The binder, a nanobody, covered a surface of a MoaD/ThiS family protein from Gallionellaceae where strands bearing hydrophobic side chains meet a polar loop and a short helix near the C-terminus.

Target: MNKFFRSLFGFSLESRHEIEIMYFGRVSDFLMMTSERVGISMEKYTLEQMLNRLRKRGDRWAYELDNSYVICLINGKNALLSDNLKAGDEVGIYSRESMFEM

Starting nanobody: QVQLQESGGGLVQAGGSLRLSCAASGQTSSILAVGWFRQAPGKEREFVALIQISSGSPYYADSVQGRFTISRDNAETTVYLQMNSLKPEDTAVYYCAAVVNTSGSSLGLERYWGQGTQVTVSS

Backbone model:
């Protein structure tokens, strides 16, 4: 009962106020993560701000997520660092070569 | 749904220049990025350069930074690789590739490759 109720509430609330980040190629391998959900504020929140938060997790994150090395998609489309993120958005992060790999 | 045709390869002396072209046809409005890769005999295919189509932002491998320039035409249907200060080590078959997405997800990327064009740099 409690786990089912919490699952419904947690799922619903997290989906409304979070984004999904998907990691591909070298980025996924070196961060040892394929995807995660992260919370966002209701305030303006840019792709650049999201990346900076991830980079502050540690040296590995800062290295692998350097702007000159990765390419990001928002909902499967090209994105600018200045683009705003909304609840429910999907951010795909690739090492530049991994966009071209299966 | 996308076809790519490379051109511009050939034989050139070290220090010379070549310009490769990658002409795209078909569903070109869905192209996210176009890249150049190369493969020398006995080596794995390696990244050379790419350009994000909507922004025009270029990215280069360290080995070609400052010598090669990737660009696109105004219609975004042809991508160029200007190769200057060529070295014998640049000898390879050069392939263009396109990443296409018509879905709303990063899991829906499709990749298309050209047939390759030979670049030979003699000393």
């Amino acid at each position: 009962m409690n786990k089912f109720f919490r699952s419904l509430f947690g799922f619903s609330l997290e989906s409304r106020h979070e984004i999904e980040i998907m990691y591909f190629g070298r980025v996924s391998d070196f961060l040892m993560m394929t995807s995660e959900r992260v919370g966002i504020s209701m305030e303006k929140y840019t792709l650049e701000q999201m990346l900076n938060r991830l980079r502050k997790r540690g040296d590995r994150w800062a290295y692998e997520l350097d702007n000159s090395y990765v390419i990001c998609l928002i909902n499967g489309k090209n994105a600018l660092l200045s683009d705003n993120l909304k609840a429910g958005d999907e951010v795909g992060i690739y090492s530049r070569e991994s966009m071209f790999e299966m | 749904q996308v076809q790519l045709q490379e051109s511009g390869g050939g034989l050139v002396q070290a220090g010379g220049s070549l310009r490769l072209s990658c002409a795209a046809s078909g569903q070109t409005s869905s192209i996210l990025a176009v890249g150049w890769f190369r493969q020398a005999p006995g080596k794995e295919r390696e990244f050379v350069a790419l350009i994000q189509i909507s922004s025009g932002s270029p990215y280069y491998a360290d080995s070609v930074q400052g010598r090669f320039t990737i660009s696109r035409d105004n219609a975004e249907t042809t991508v160029y690789l200007q190769m200057n200060s060529l070295k014998p080590e640049d000898t390879a078959v050069y392939y263009c590739a396109a990443v296409v997405n018509t879905s709303g997800s990063s899991l829906g990327l499709e990749r298309y490759w050209g047939q390759g064009t030979q670049v030979t740099v003699s000393s």

Initially, CDR2 lay against target I71 and R96, CDR1 met target N78, and CDR3 reached across to target M22, F24 and Y94. Framework and CDR side chains together surrounded target F100. Numbering is sequential along each chain and follows no antibody scheme. All structures and outcomes here were computed, and no affinity was measured.

## Candidate 1: L50Y, S103T, R111G

Binder L50 rested on target I71, R96 and F100, while S103 had no steady partner. Binder R111 touched target F100 and hydrogen-bonded to the backbone on either side. Together, L50Y, S103T and R111G were computed to be strongly unfavorable, yielding no reliable pose. Crowding by tyrosine or loss of the arginine's bonds could be responsible.

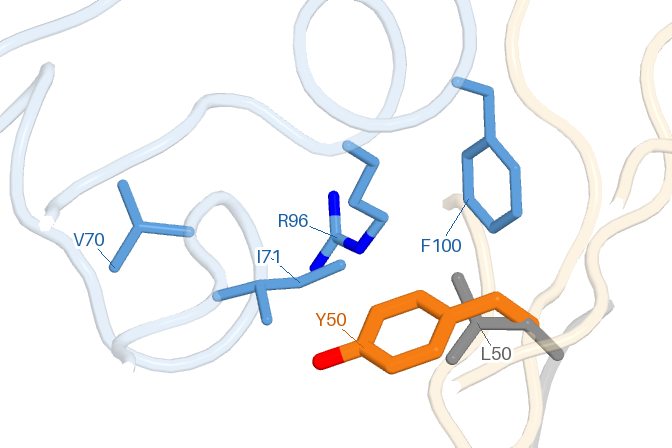
L50Y, with the old side chain gray, the new one orange, and target I71, R96 and F100 blue. Only one of the repeated predictions is pictured each time, with dashes for its possible hydrogen bonds; the text follows the consensus of the predictions, so the two can differ.

## Candidate 2: Y59W

Y59W enlarged a CDR2 ring that lay on target S68, I71 and R96. The score was essentially unchanged, and tyrosine stayed. Tryptophan retained only R96, so the larger ring apparently offered nothing useful.

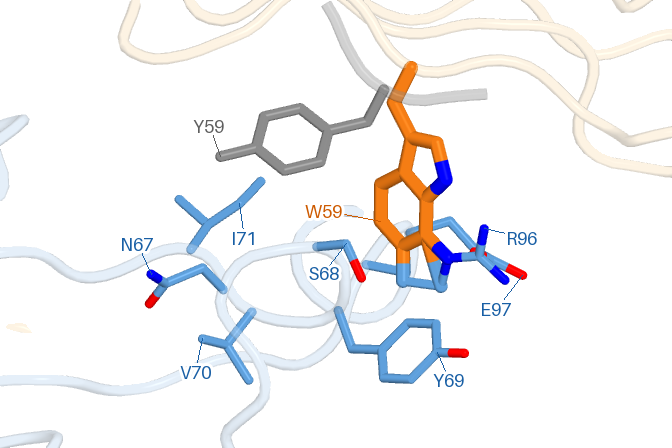
Y59W beside target S68, I71 and R96.

## Candidate 3: S105D

S105D replaced a CDR3 serine hydrogen-bonded to target E90. It was far inferior by the score, and the complex could not be modelled confidently. Aspartate probably put a repelling negative charge where the glutamate had found a donor.

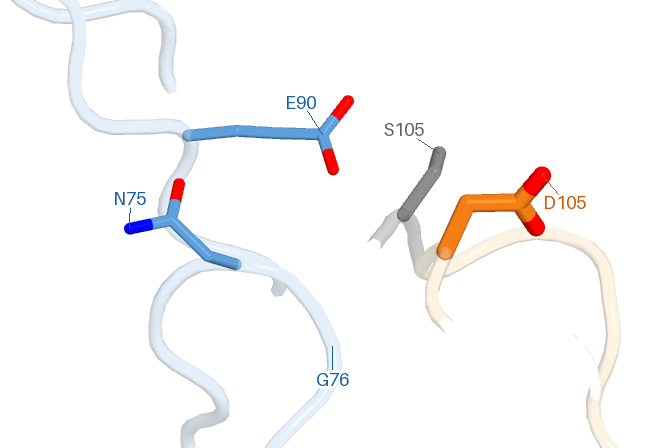
S105D near target N75, G76 and E90.

## Candidate 4: A98T

A98T altered a CDR3 alanine that only grazed target F100. The substitution was computed to be neutral and was not kept. Threonine was equally peripheral, which may explain the tolerance.

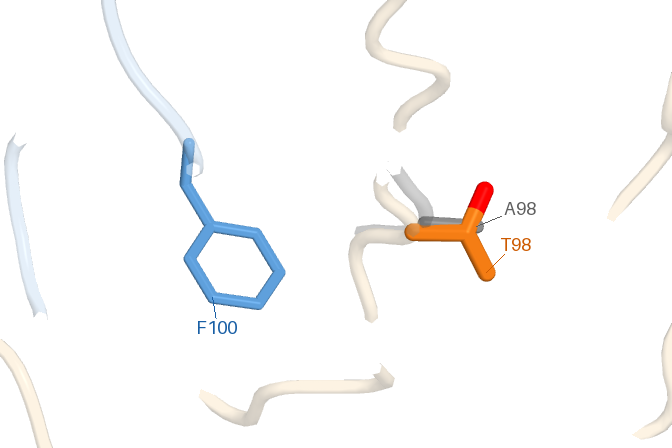
A98T next to target F100.

## Candidate 5: N101H

N101H exchanged a CDR3 amide that hydrogen-bonded to the backbone of target G76. This was computed to be highly unfavorable, leaving no dependable pose. Histidine can form hydrogen bonds too, but its ring may not have matched the geometry of this loop.

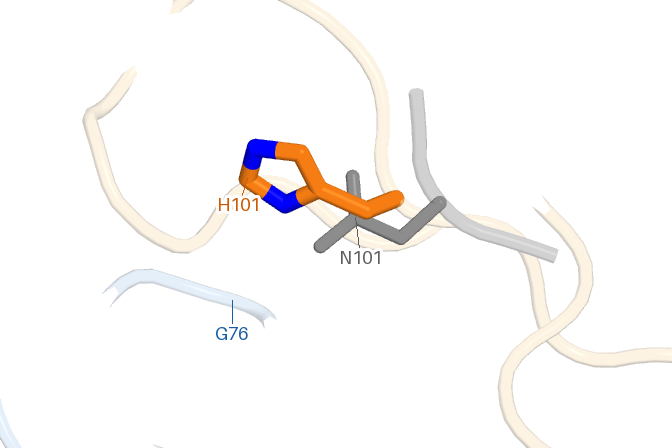
N101H beside target G76.

## Candidate 6: G104A, L109E

In CDR3, G104 brushed target N75 and G76, and L109 leaned on target Y94. Pairing G104A with L109E proved greatly inferior by the score, with the binder's placement uncertain. A carboxylate would plausibly suit that hydrophobic contact poorly, although losing glycine could also have strained the loop.

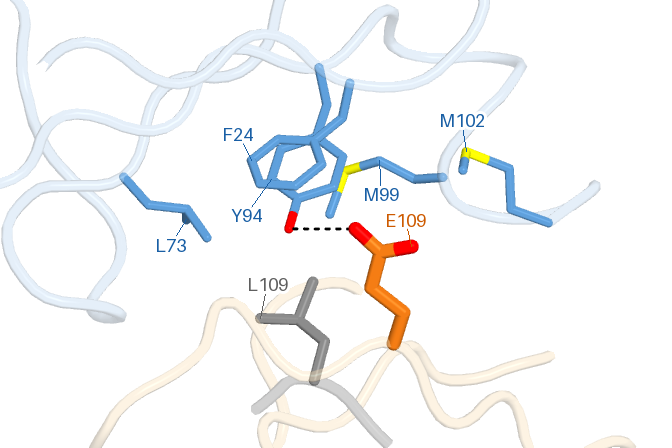
L109E among target L73, Y94 and M99.

## Candidate 7: Y59R, S106F

Y59R replaced the ring on target S68, I71 and R96. S106F replaced a CDR3 serine that touched target F24 and Y94 and hydrogen-bonded to E90 and Y94. The pair was computed to be favorable and became the current lead.

Arginine kept target S68 and I71 and added hydrogen bonds to the backbone of N67 and V70, a natural role for a long side chain rich in donors. Phenylalanine covered target M22, F24, G76 and E90, but the serine's bonds disappeared, as did contacts from binder S105 and L107. This comparison alone could not divide the credit.

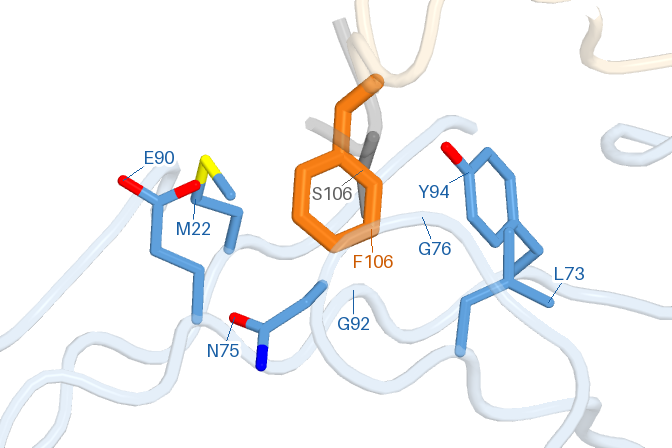
S106F with target M22, G76, E90 and Y94.

## Candidate 8: G104Y

G104Y put a large ring on a glycine that scarcely reached target N75. By the score, it was inferior to the current lead. Tyrosine found target K77, but binder L109 lost target L73, suggesting that the new contact came at the cost of shifting CDR3.

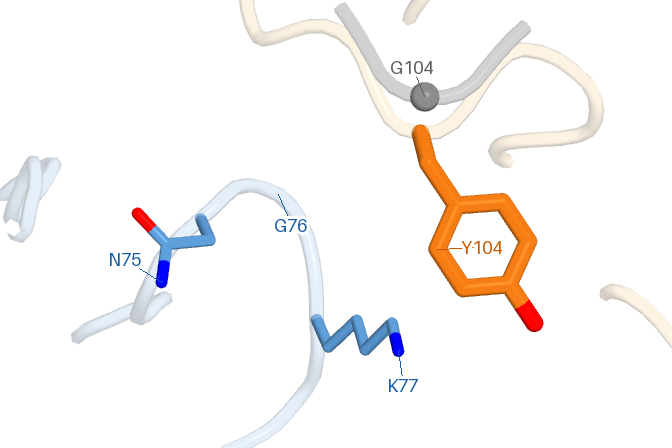
G104Y by target N75, G76 and K77.

## Candidate 9: R59Y

R59Y restored tyrosine in place of the arginine bonded to target N67 and V70, leaving binder F106 intact. The reversion was computed to be strongly unfavorable. Tyrosine hydrogen-bonded to target R96 instead, while binder F47 and Y60 lost their contacts with that residue. Arginine therefore seemed central to the earlier gain.

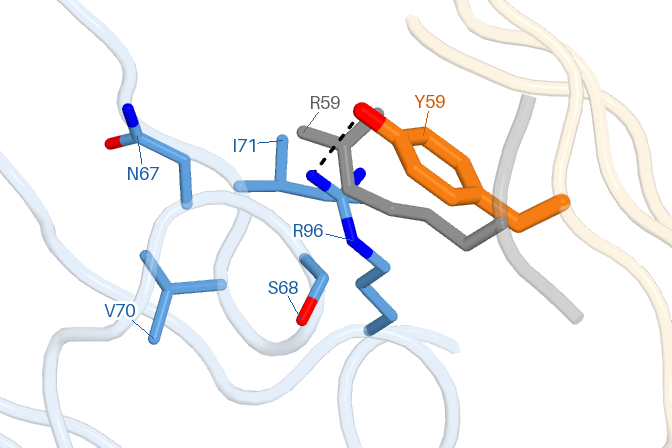
R59Y near target N67, V70 and R96.

## Candidate 10: A33G

A33G removed a CDR1 methyl group from a residue in faint contact with target F100. The candidate was far inferior by the score and gave no trustworthy pose. So slight a contact hardly explains this; glycine may have loosened the loop or left a cavity.

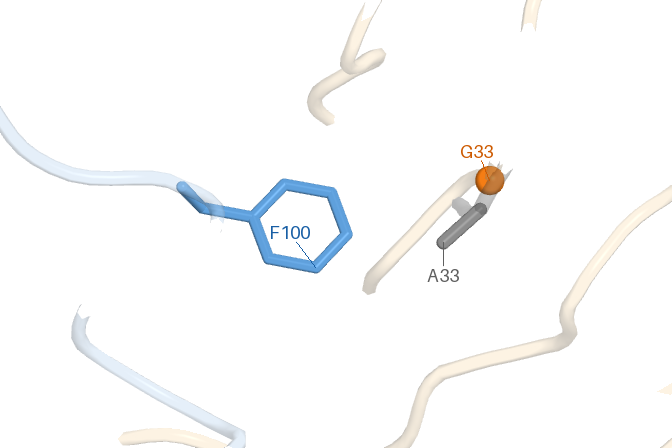
A33G beside target F100.

## Candidate 11: A33V

A33V enlarged the same alanine at the edge of target F100. Superior by the score, it became the current lead. Valine packed against target M99 and F100, and binder R59 gained contact with target R96. The order of glycine, alanine and valine suggested that filling this hydrophobic space helped.

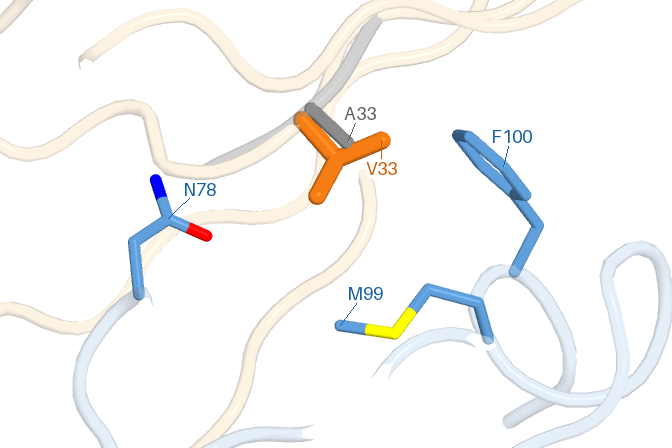
A33V with target N78, M99 and F100.

## Candidate 12: L50K

L50K introduced a charge where leucine sat between target I71, R96 and F100. It was computed to be very unfavorable, and no convincing pose emerged. Burying lysine beside an arginine was probably costly. Tyrosine had also fared badly here, though alongside other substitutions, consistent with a preference for a medium aliphatic side chain.

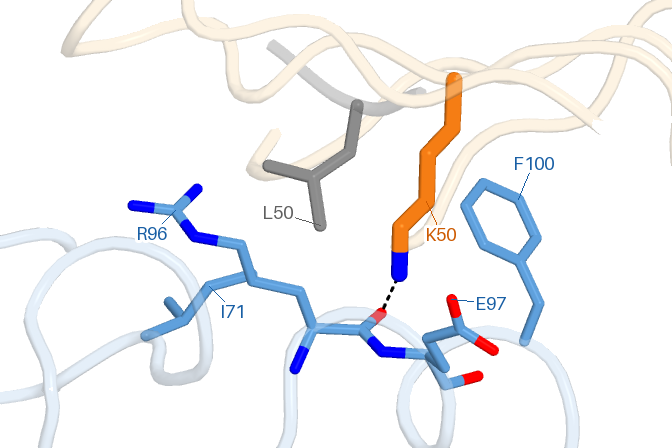
L50K amid target I71, R96, E97 and F100.

## Candidate 13: N101R, G104L, L109V

Binder N101 bonded to target G76, binder G104 skimmed target N75, and binder L109 covered target L73 and Y94. The combination of N101R, G104L and L109V was markedly inferior by the score. Arginine lay along target G76 and K77 without the hydrogen bond, leucine found no steady partner, and valine barely reached its patch. The lost bond and thinner packing were both plausible causes.

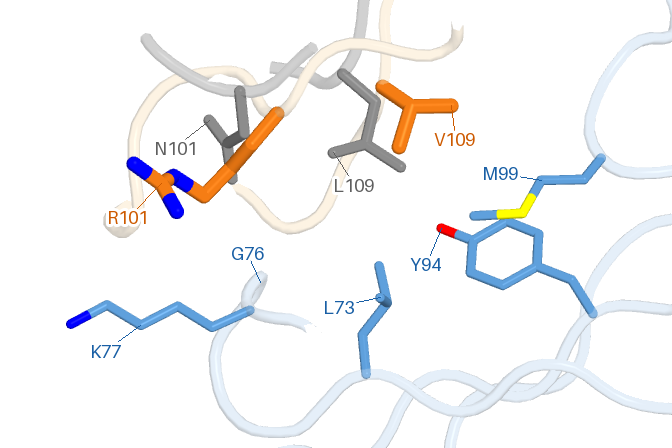
L109V and N101R with target L73, G76, K77 and Y94.

## Candidate 14: V100S, T102S, F106L

V100S and T102S changed CDR3 residues with no steady target contact, while F106L changed a ring then resting on target M22 and E90. The set was computed to be favorable and was carried forward as the current lead.

Leucine nestled among target M22, F24, L73, E90, G92 and Y94, and its backbone hydrogen-bonded to Y94, as the original serine's had. Binder L107 regained target F24, and binder L109 reached target M99. Leucine probably let the loop sit closer than phenylalanine had, although the two serines may have contributed indirectly.

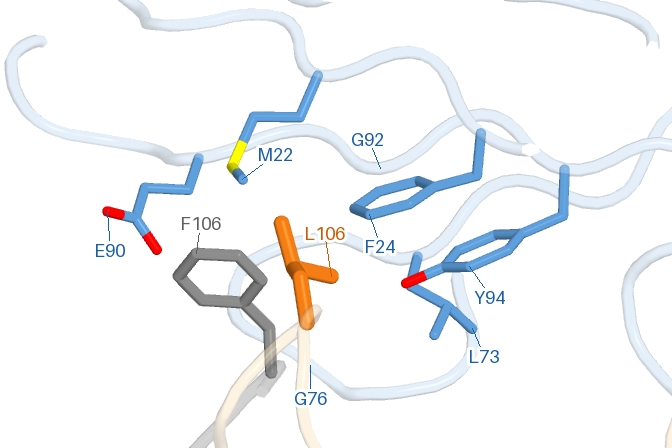
F106L among target M22, F24, L73, E90 and Y94.

## Candidate 15: R59Y

R59Y again removed the arginine bonded to the backbone of target N67 and V70, now with the revised CDR1 and CDR3. The result was far inferior by the score. Tyrosine touched target S68 and R96, and binder Y60 again lost its bond to R96. Packing elsewhere apparently could not replace these hydrogen bonds.

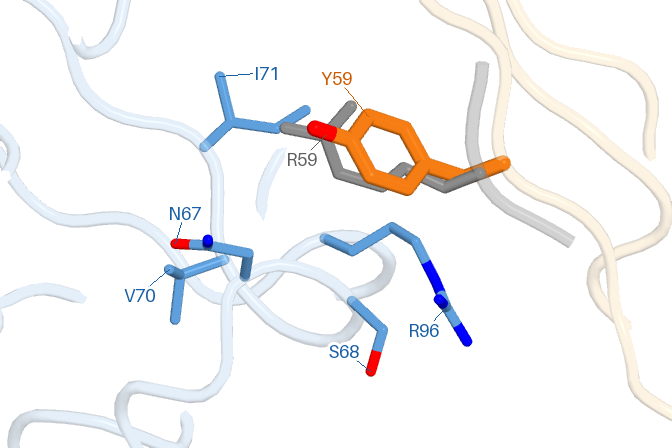
R59Y beside target N67, S68, V70 and R96.

## Candidate 16: A97L, L106R, L109F

Binder A97 touched target F100, binder L106 filled the patch around target M22 and Y94, and binder L109 met target L73, Y94 and M99. Introducing A97L, L106R and L109F was computed to be heavily unfavorable. Arginine formed a salt bridge with target E90 but gave up packing on L73, G92 and Y94. The other two kept their partners with added bulk, so either crowding or lost hydrophobic contact could have been the cause.

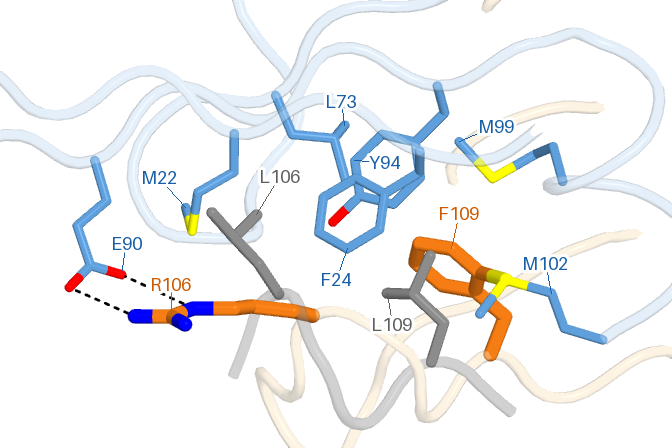
L106R and L109F with target M22, F24, E90 and Y94.

## Candidate 17: Q52G, S54R, R59Y

In CDR2, Q52 and S54 hydrogen-bonded to target N78, Q52 also touched target I71, and R59 held the backbone of target N67 and V70. With Q52G, S54R and R59Y, the candidate was greatly inferior by the score. Glycine made no steady contact, while binder R54 bonded to the backbone of target N78 and formed a salt bridge with target D83. Tyrosine again lacked the arginine's backbone bonds and could alone account for the decline, leaving the other two substitutions unjudged.

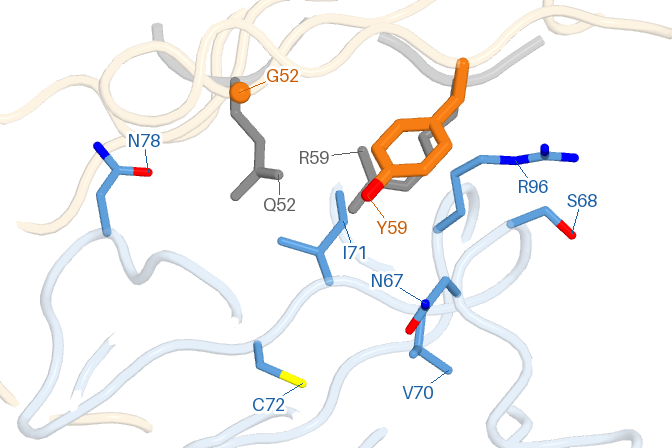
R59Y and Q52G near target N67, V70, I71 and N78.

## What the target favored

Candidate 14 was the best overall, far superior to the start by the score, with a confidently predicted interface. It carried A33V, Y59R, V100S, T102S and S106L.

Final nanobody: QVQLQESGGGLVQAGGSLRLSCAASGQTSSILVVGWFRQAPGKEREFVALIQISSGSPRYADSVQGRFTISRDNAETTVYLQMNSLKPEDTAVYYCAAVSNSSGSLLGLERYWGQGTQVTVSS

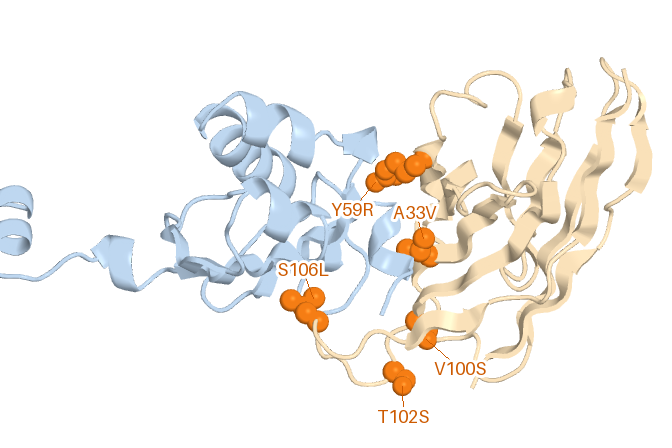
The final complex, with the target pale blue, the binder pale orange and side chains differing from the start as orange spheres.

The predictions favored a hydrophobic enclosure for target F100, built from binder V33, F37, L50, A97, V99 and W113, with valine preferred to smaller residues at position 33. On the patch around target L73 and Y94, they favored designs with leucine at binder positions 106 and 109, although neither position was varied alone.

Around these patches, the preferred polar side chains reached the target's backbone: most clearly arginine at binder position 59, and also N101 and probably R111. Binder Q52 and S54 added bonds to target N78. The predictions argued against lysine at binder position 50, aspartate at 105, histidine at 101, glycine at 33, bulk at 104 and a return to tyrosine at 59. New salt bridges did not rescue candidates that also gave up close packing or backbone hydrogen bonds.